Tuning a nanobody against a fungal EthD domain-containing protein

The starting design is a 121-residue nanobody that sits against a mostly helical face of an EthD domain-containing protein from Sordariomycetes. All three of its binding loops, CDR1, CDR2 and CDR3, reach the target, with some help from the framework.

Target sequence: MPATLITAYEPGSNVNLDYYINTHMPRAFAGFQPYCKRWKVVQAAPAPGMEHPFEVMTLAEFDKVEDIWAAYAAEEFKPVAQWIVDDLTNYAQKKPLVWVVDEKGSGPSSS

Starting nanobody: DVQLVESGGGLVQAGGSLRLSCAASGFFSNAILVYWGRQAPGKGREWVSFIISESGSTAYASSVKGRFTISRDNAKNTLYLQMNNLKPEDTALYYCAKLYWKDYFPTVDSWGQGTQVTVSS

Predicted complex (target, then binder):
Amino acid sequence: MPATLITAYEPGSNVNLDYYINTHMPRAFAGFQPYCKRWKVVQAAPAPGMEHPFEVMTLAEFDKVEDIWAAYAAEEFKPVAQWIVDDLTNYAQKKPLVWVVDEKGSGPSSS
Amino acid sequence: DVQLVESGGGLVQAGGSLRLSCAASGFFSNAILVYWGRQAPGKGREWVSFIISESGSTAYASSVKGRFTISRDNAKNTLYLQMNNLKPEDTALYYCAKLYWKDYFPTVDSWGQGTQVTVSS
């Protein structure tokens, strides 16, 4: 079943979306090849008066949970991993939270 | 800071078997997974097999699937690799390692000196 690597930036991270989407993410996910299938970046769209737990999230899709961990364990990922960590200060003011979800079910596509 | 000591390597003829052991001096409590990797002469390191700590799920590189079996004894803090039907291309330095959360980032850490496996044709 598909698995997703989630990276979430809490409010106050002030993520520079242009840099993040156009510079950081393409290089990061080149390093996750051949495992990562796609990625998307989403921004909170709160209703008036509503709090939100995260301002920006990245959803990176893999075929299965094991592929996520295999990607991190790969020797060729090591230099990209260091760059990912070092690049944080170029686009955000806070470190993200990171976790993995394993898809346990889905519904039919809408429209 | 985890101390990992590999053993069980040696010289064996093609088709033979070996069992590698990896004793950890510390606990694997913060590991996402524990794994065996190898480095053949003149080549980069590659992972061979791993066990995900929480689920116990195992994975194998395609080159070894069906021939190698990874296992773990939590009471002894020991990781094993049973290697059957060995081929000359399995010749490498074999080491154990873990993937763990270093702050918010999964990171490969510490491996031992490794144990040499040499498969003669």

Every structure and binding effect described here is a computed prediction, and none has been measured in an experiment. Residues are numbered sequentially along each chain, not by an antibody scheme.

The nanobody gathers around the target's W69, touching it with I32 and L33 from CDR1, I52 from CDR2, and L99, W101 and P106 from CDR3. Its F105 lies among the target's Y72, F77, A81, I84 and V85, while its framework residues R45 and W47 rest on the target's E75 and A70. Each mutant below is made from the best design so far, called the parent, and compared with it. Mutations are always in the nanobody.

D103Y replaces a CDR3 aspartate that lies against the target's K95 and forms a salt bridge with it. The interface after D103Y is predicted to be far less stable. No reliable bound arrangement emerges, so there are no new contacts to inspect. A likely cause is that tyrosine removes the negative charge paired with the lysine and puts a bulky ring in its place.

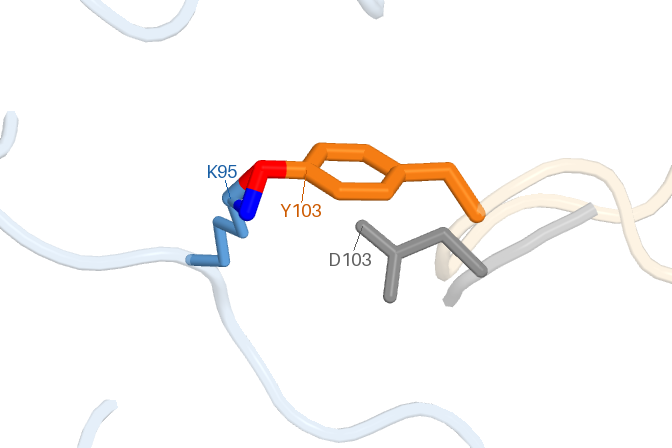
D103Y beside the target's K95, with the old side chain in gray, the new one in orange and the target in blue. Throughout, dashed lines are the polar contacts of just the one model drawn; the text counts only contacts that most of the models share.

V108F enlarges a CDR3 valine that rests on the target's A73. This variant is one to drop, as it is predicted to bind far worse. Its position on the target is uncertain, but a large, greasy ring may be a poor match for this spot on the helix surface.

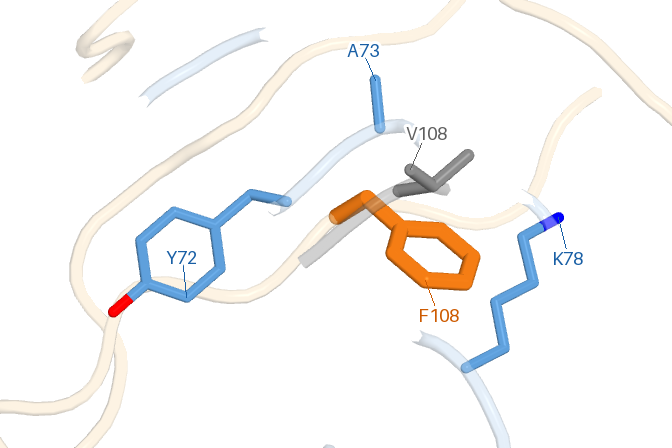
V108F with the target's Y72, A73 and K78.

I32W/Y35K changes two CDR1 residues: I32 touches the target's W69, and Y35 only grazes the target's A73. The mutant's modelled grip is looser than the parent's. W32 reaches the target's W69 and Y72, while K35 makes a hydrogen bond to the backbone of the target's A73 and a salt bridge with its E75. Other contacts shift too, and the nanobody's L33 and L99 both lose the target's W69. Disturbed packing there may outweigh the new polar contacts, though the two mutations cannot be judged separately.

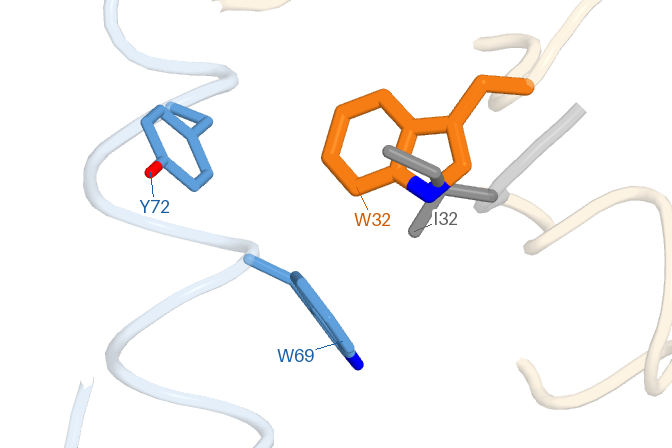
I32W with the target's W69 and Y72.

I32L/V34E reshapes the same side chain on the target's W69 and puts a charge at V34, which has no steady contact with the target. The computed interface is far less stable, with no dependable picture of the complex. Leucine may fit poorly, glutamate may unsettle the nanobody where it had a hydrophobic residue, or both.

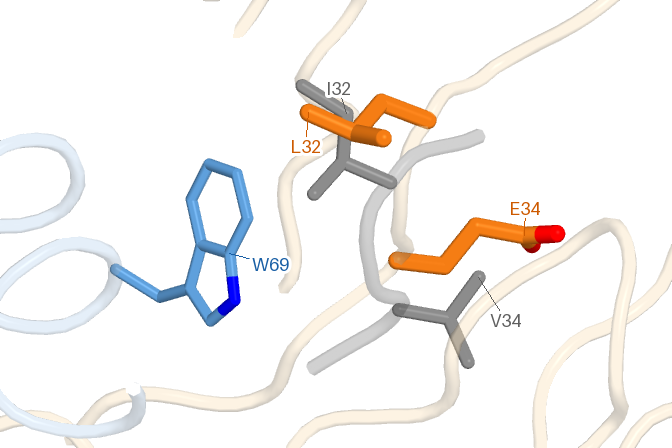
I32L/V34E with the target's W69.

Y104F removes the hydroxyl from a CDR3 tyrosine that lies against the target's K95 and P96. The variant is expected to bind worse and is dropped. Phenylalanine keeps both contacts and adds the target's L88, so the contacts do not explain the loss. Perhaps a polar group on the ring is useful here.

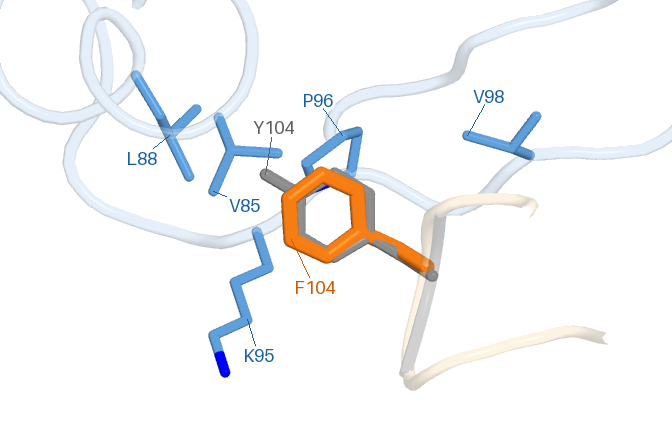
Y104F with the target's V85, L88, K95, P96 and V98.

S57R/W101F alters a CDR2 serine that just brushes the target's E66 and a CDR3 tryptophan that touches the target's W69 and V98. The predicted grip is far looser than before, and the mutant cannot be placed with confidence. A smaller ring may fail to span the gap that tryptophan fills, but the long arginine could also be responsible.

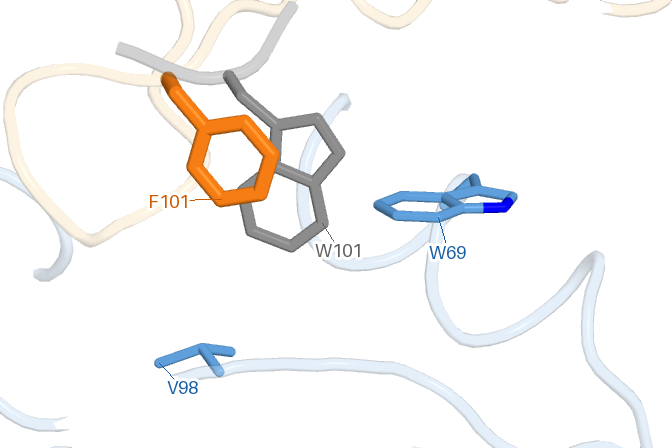
W101F with the target's W69 and V98.

I32V trims one carbon from the isoleucine on the target's W69. The interface after this mutation is predicted to be far less stable. Valine still touches that tryptophan, and the nanobody's W47 gains the target's A73, but its D103 and V108 lose their packing against the target's K95 and A73, respectively. These shifts hardly account for so large a loss, which suggests that the exact fit at position 32 matters.

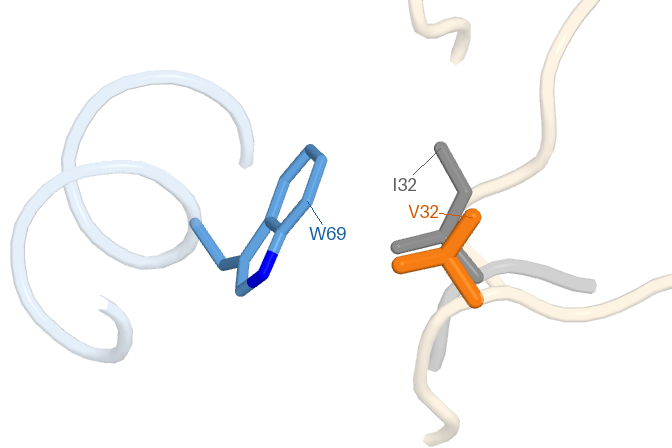
I32V with the target's W69.

V108D puts an aspartate in place of the valine on the target's A73. This variant is a keeper: it is predicted to bind better and becomes the parent. D108 forms a salt bridge with the target's K78, and the nanobody's W47 picks up the contact with A73. A small polar side chain probably suits a site beside a lysine better than a hydrophobic one does, although this mutant alone cannot say how much the charge adds.

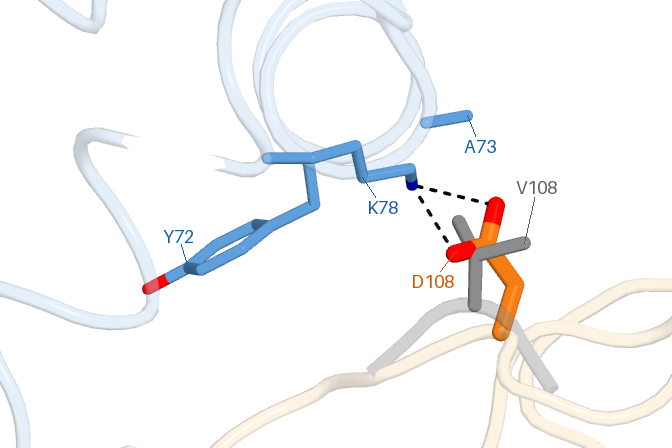
V108D with the target's Y72, A73 and K78.

F50Y adds a hydroxyl to a CDR2 phenylalanine that sits on the target's E66 and A70. Its modelled grip is far looser than that of the new parent. The tyrosine keeps E66 but loses A70. There may be no room or hydrogen-bond partner for the hydroxyl, so that the ring is pushed off the small alanine.

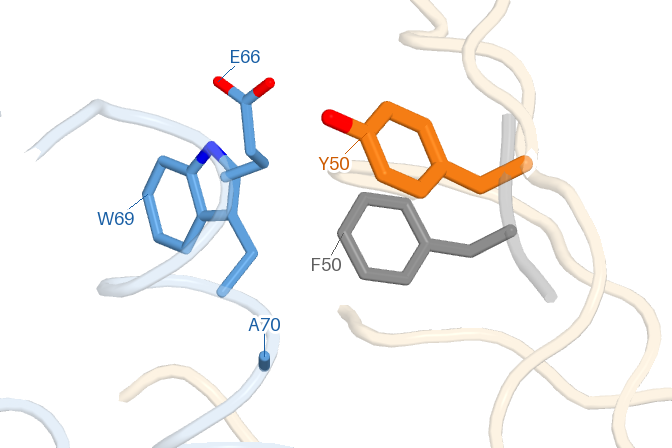
F50Y with the target's E66, W69 and A70.

I32W, this time alone, swaps the isoleucine against the target's W69 for the largest side chain. The interface is computed to be far less stable, and no trustworthy placement is found. Since valine also fares badly, the site seems to need a particular size and shape.

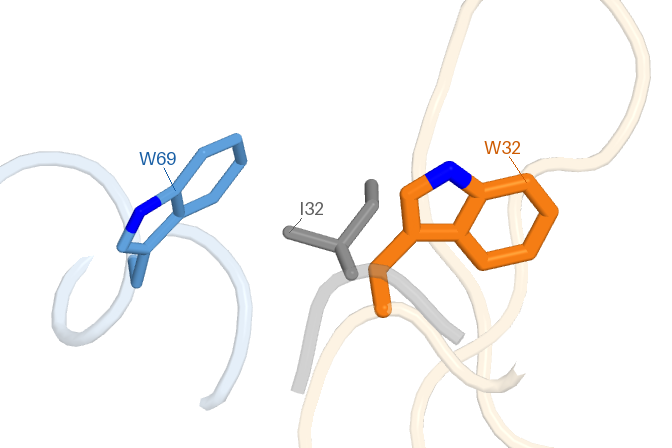
I32W with the target's W69.

D108S replaces the aspartate that pairs with the target's K78 with a small, neutral serine. The variant brings no clear gain or loss in predicted binding, so the parent keeps D108. Serine only skims the target's Y72, A73 and K78, and the nanobody's Y104 loses a contact that it makes with the target's V98 in the parent. The salt bridge thus looks dispensable, and being small and polar may be what counts at position 108.

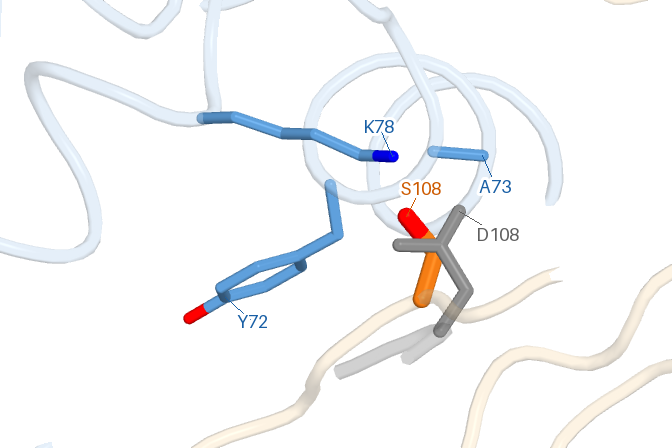
D108S with the target's Y72, A73 and K78.

P106M changes a CDR3 proline that nestles against the target's W69 and Y72. The grip is expected to be far looser than before, and the modelled complex is too uncertain to read. Proline restricts the backbone as well as filling space, so a long, flexible methionine may cost the loop its shape.

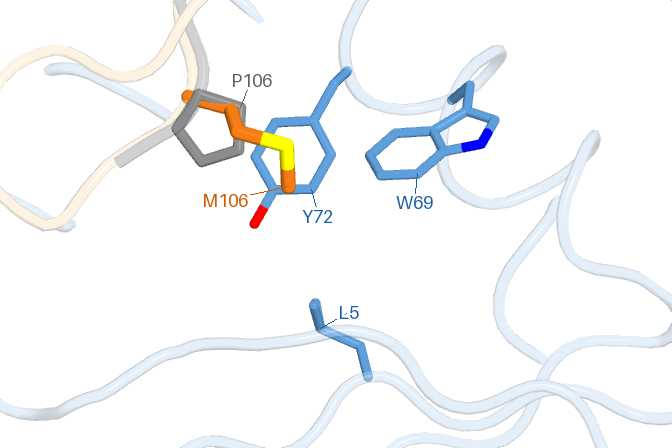
P106M with the target's L5, W69 and Y72.

F50V exchanges the ring on the target's E66 and A70 for a short, branched side chain. The predicted interface is far less stable, with no convincing bound arrangement. Valine probably cannot reach across to the helix. Taken with F50Y, this points to a need for a full-sized, entirely nonpolar ring.

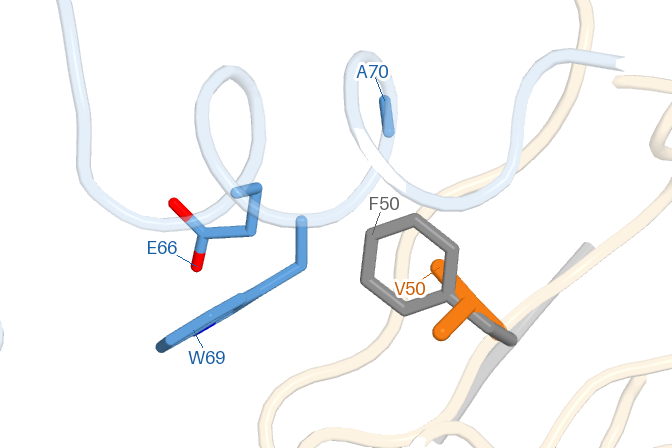
F50V with the target's E66, W69 and A70.

F50Y/F105L combines the tyrosine swap at the target's E66 and A70 with a change to F105, which lies among the target's Y72, F77, A81, I84 and V85. This one is dropped, with far worse predicted binding and no reliable view of its contacts. Leucine may underfill that hydrophobic pocket, but F50Y is already very damaging alone, so the effect of F105L is unknown.

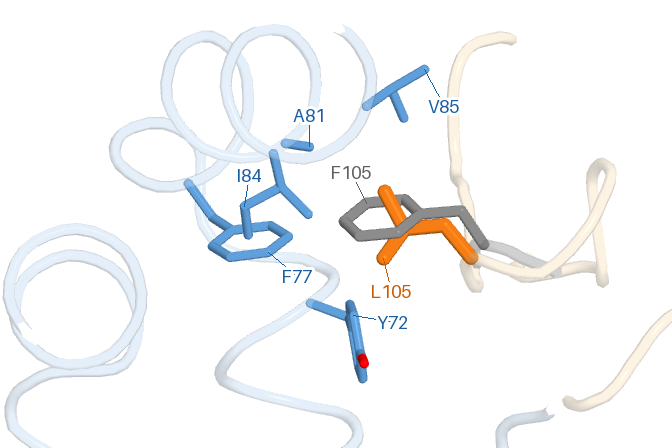
F105L with the target's Y72, F77, A81, I84 and V85.

L99I/Y104D changes two CDR3 residues. In the parent, L99 touches the target's W69 and Y72, and Y104 touches its K95, P96 and V98. The mutant's computed grip is looser than before. I99 now meets the target's Y72 and A73, and the nanobody's W101 also comes off W69. D104 forms a salt bridge with the target's K95, but the neighboring D103 loses its own. The pair of mutations seems to trade one salt bridge for another while giving up useful packing.

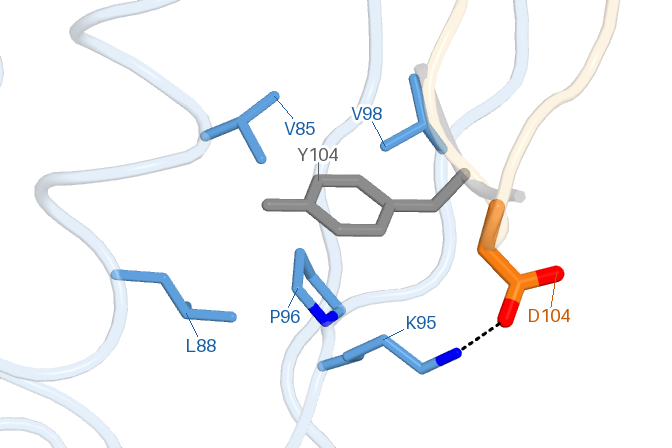
Y104D with the target's V85, L88, K95, P96 and V98.

Y35R/D108R puts arginines in place of the tyrosine that grazes the target's A73 and the aspartate paired with its K78. The interface is predicted to be far less stable. R35 hydrogen-bonds to the backbone of the target's A73, and R108 forms a salt bridge with its E75, but R108 also brings a positive charge close to K78. Repulsion and extra bulk could outweigh the new bonds, though either arginine may be to blame.

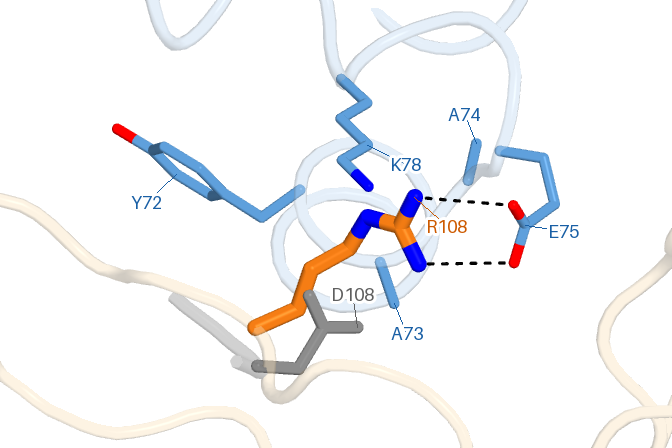
D108R with the target's Y72, A73, A74, E75 and K78.

I32L, now alone, keeps the size of the side chain on the target's W69 but moves its branch point. The variant is predicted to bind worse and is set aside. Leucine still touches W69, yet the nanobody's L99 and W101 both lose it. Isoleucine's shape may be what lets these neighbors close around the target's tryptophan.

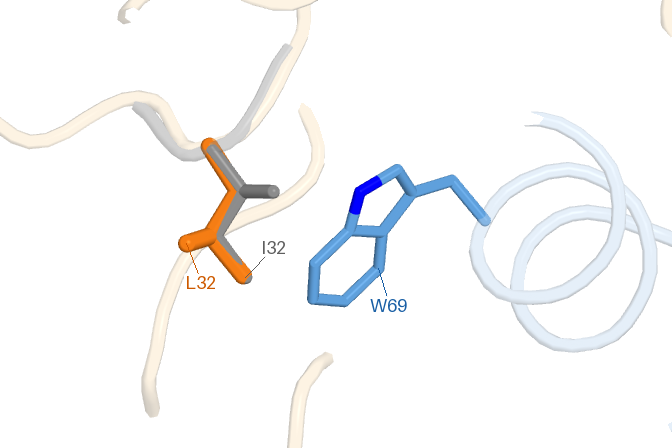
I32L with the target's W69.

Y104W/D109G enlarges the ring on the target's K95, P96 and V98 and removes a CDR3 aspartate that has no lasting contact with the target. The predicted grip is tighter than before, and both mutations join V108D in the parent. W104 keeps the target's K95 and P96, gives up V98 and reaches V85 and L88. Tryptophan may cover this hydrophobic patch well while still offering a polar group, which phenylalanine lacks. G109 makes no steady contact either, but it could alter the loop's shape, so neither mutation can take sole credit.

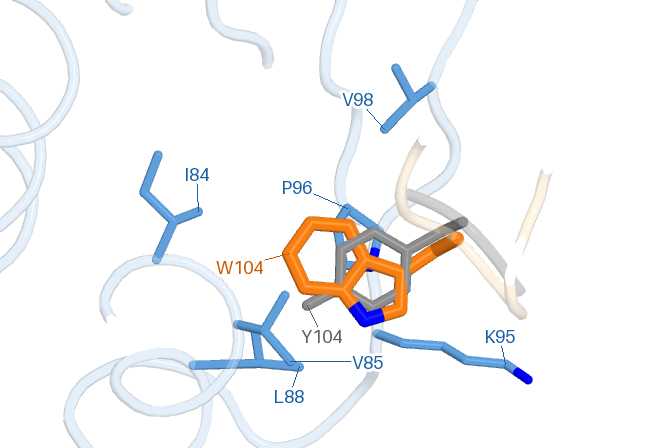
Y104W with the target's I84, V85, L88, K95, P96 and V98.

L33I moves the branch point of a CDR1 leucine that touches the target's W69. The interface after L33I is predicted to be more stable, and the mutation is carried forward. Isoleucine touches the same tryptophan, so the contacts offer no explanation. Branching closer to the backbone might steady the loop or give a slightly snugger fit.

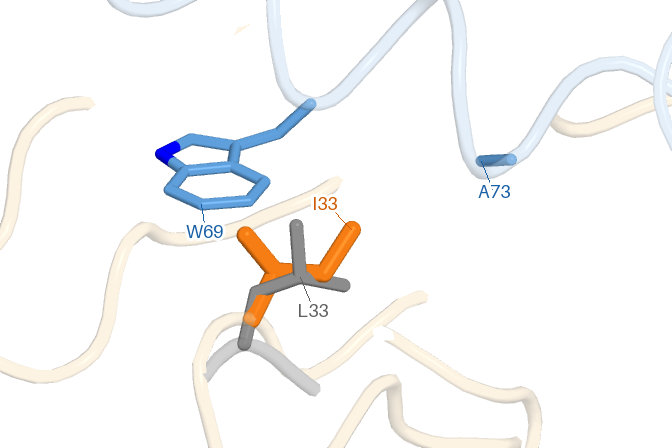
L33I with the target's W69 and A73.

The best design overall is L33I/Y104W/V108D/D109G. It is predicted to bind far better than the starting nanobody, and its interface is modelled with confidence.

Final nanobody: DVQLVESGGGLVQAGGSLRLSCAASGFFSNAIIVYWGRQAPGKGREWVSFIISESGSTAYASSVKGRFTISRDNAKNTLYLQMNNLKPEDTALYYCAKLYWKDWFPTDGSWGQGTQVTVSS

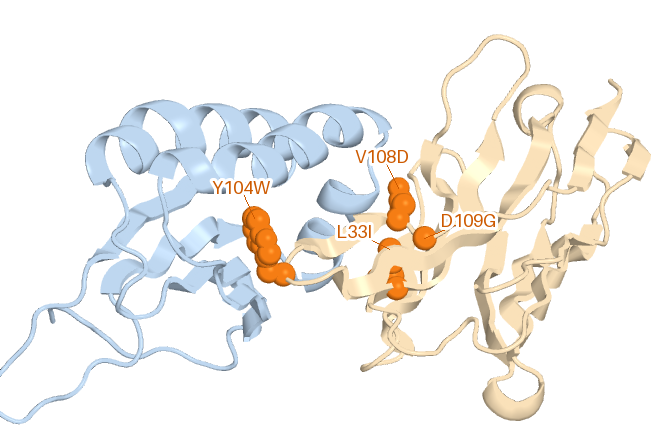
The final complex, with the target in pale blue, the nanobody in pale orange and the side chains that differ from the start as orange spheres.

Above all, the predictions favor a closely fitted hydrophobic collar around the target's W69. On the nanobody, that means isoleucine at 32 and 33, phenylalanine at 50 and proline at 106. The nanobody's W101 belongs to the same collar, and its F105 fills the pocket beside the target's Y72 and F77. Both are sensible to keep, though neither is mutated on its own.

Beyond the collar, the predictions favor an aspartate at nanobody position 103 to pair with the target's K95. Position 104 does best with a large aromatic bearing a polar group, namely tryptophan, tested together with glycine at 109. Position 108, beside the target's K78, suits a small polar residue, with aspartate and serine about equal.

The changes to avoid are resizing or reshaping the side chain at 32, shrinking the one at 50 or giving it a hydroxyl, replacing the proline at 106 or the acid at 103, and placing bulk, or possibly positive charge, at 108. A new salt bridge is no guarantee of better predicted binding, especially when it comes with lost packing around the target's W69.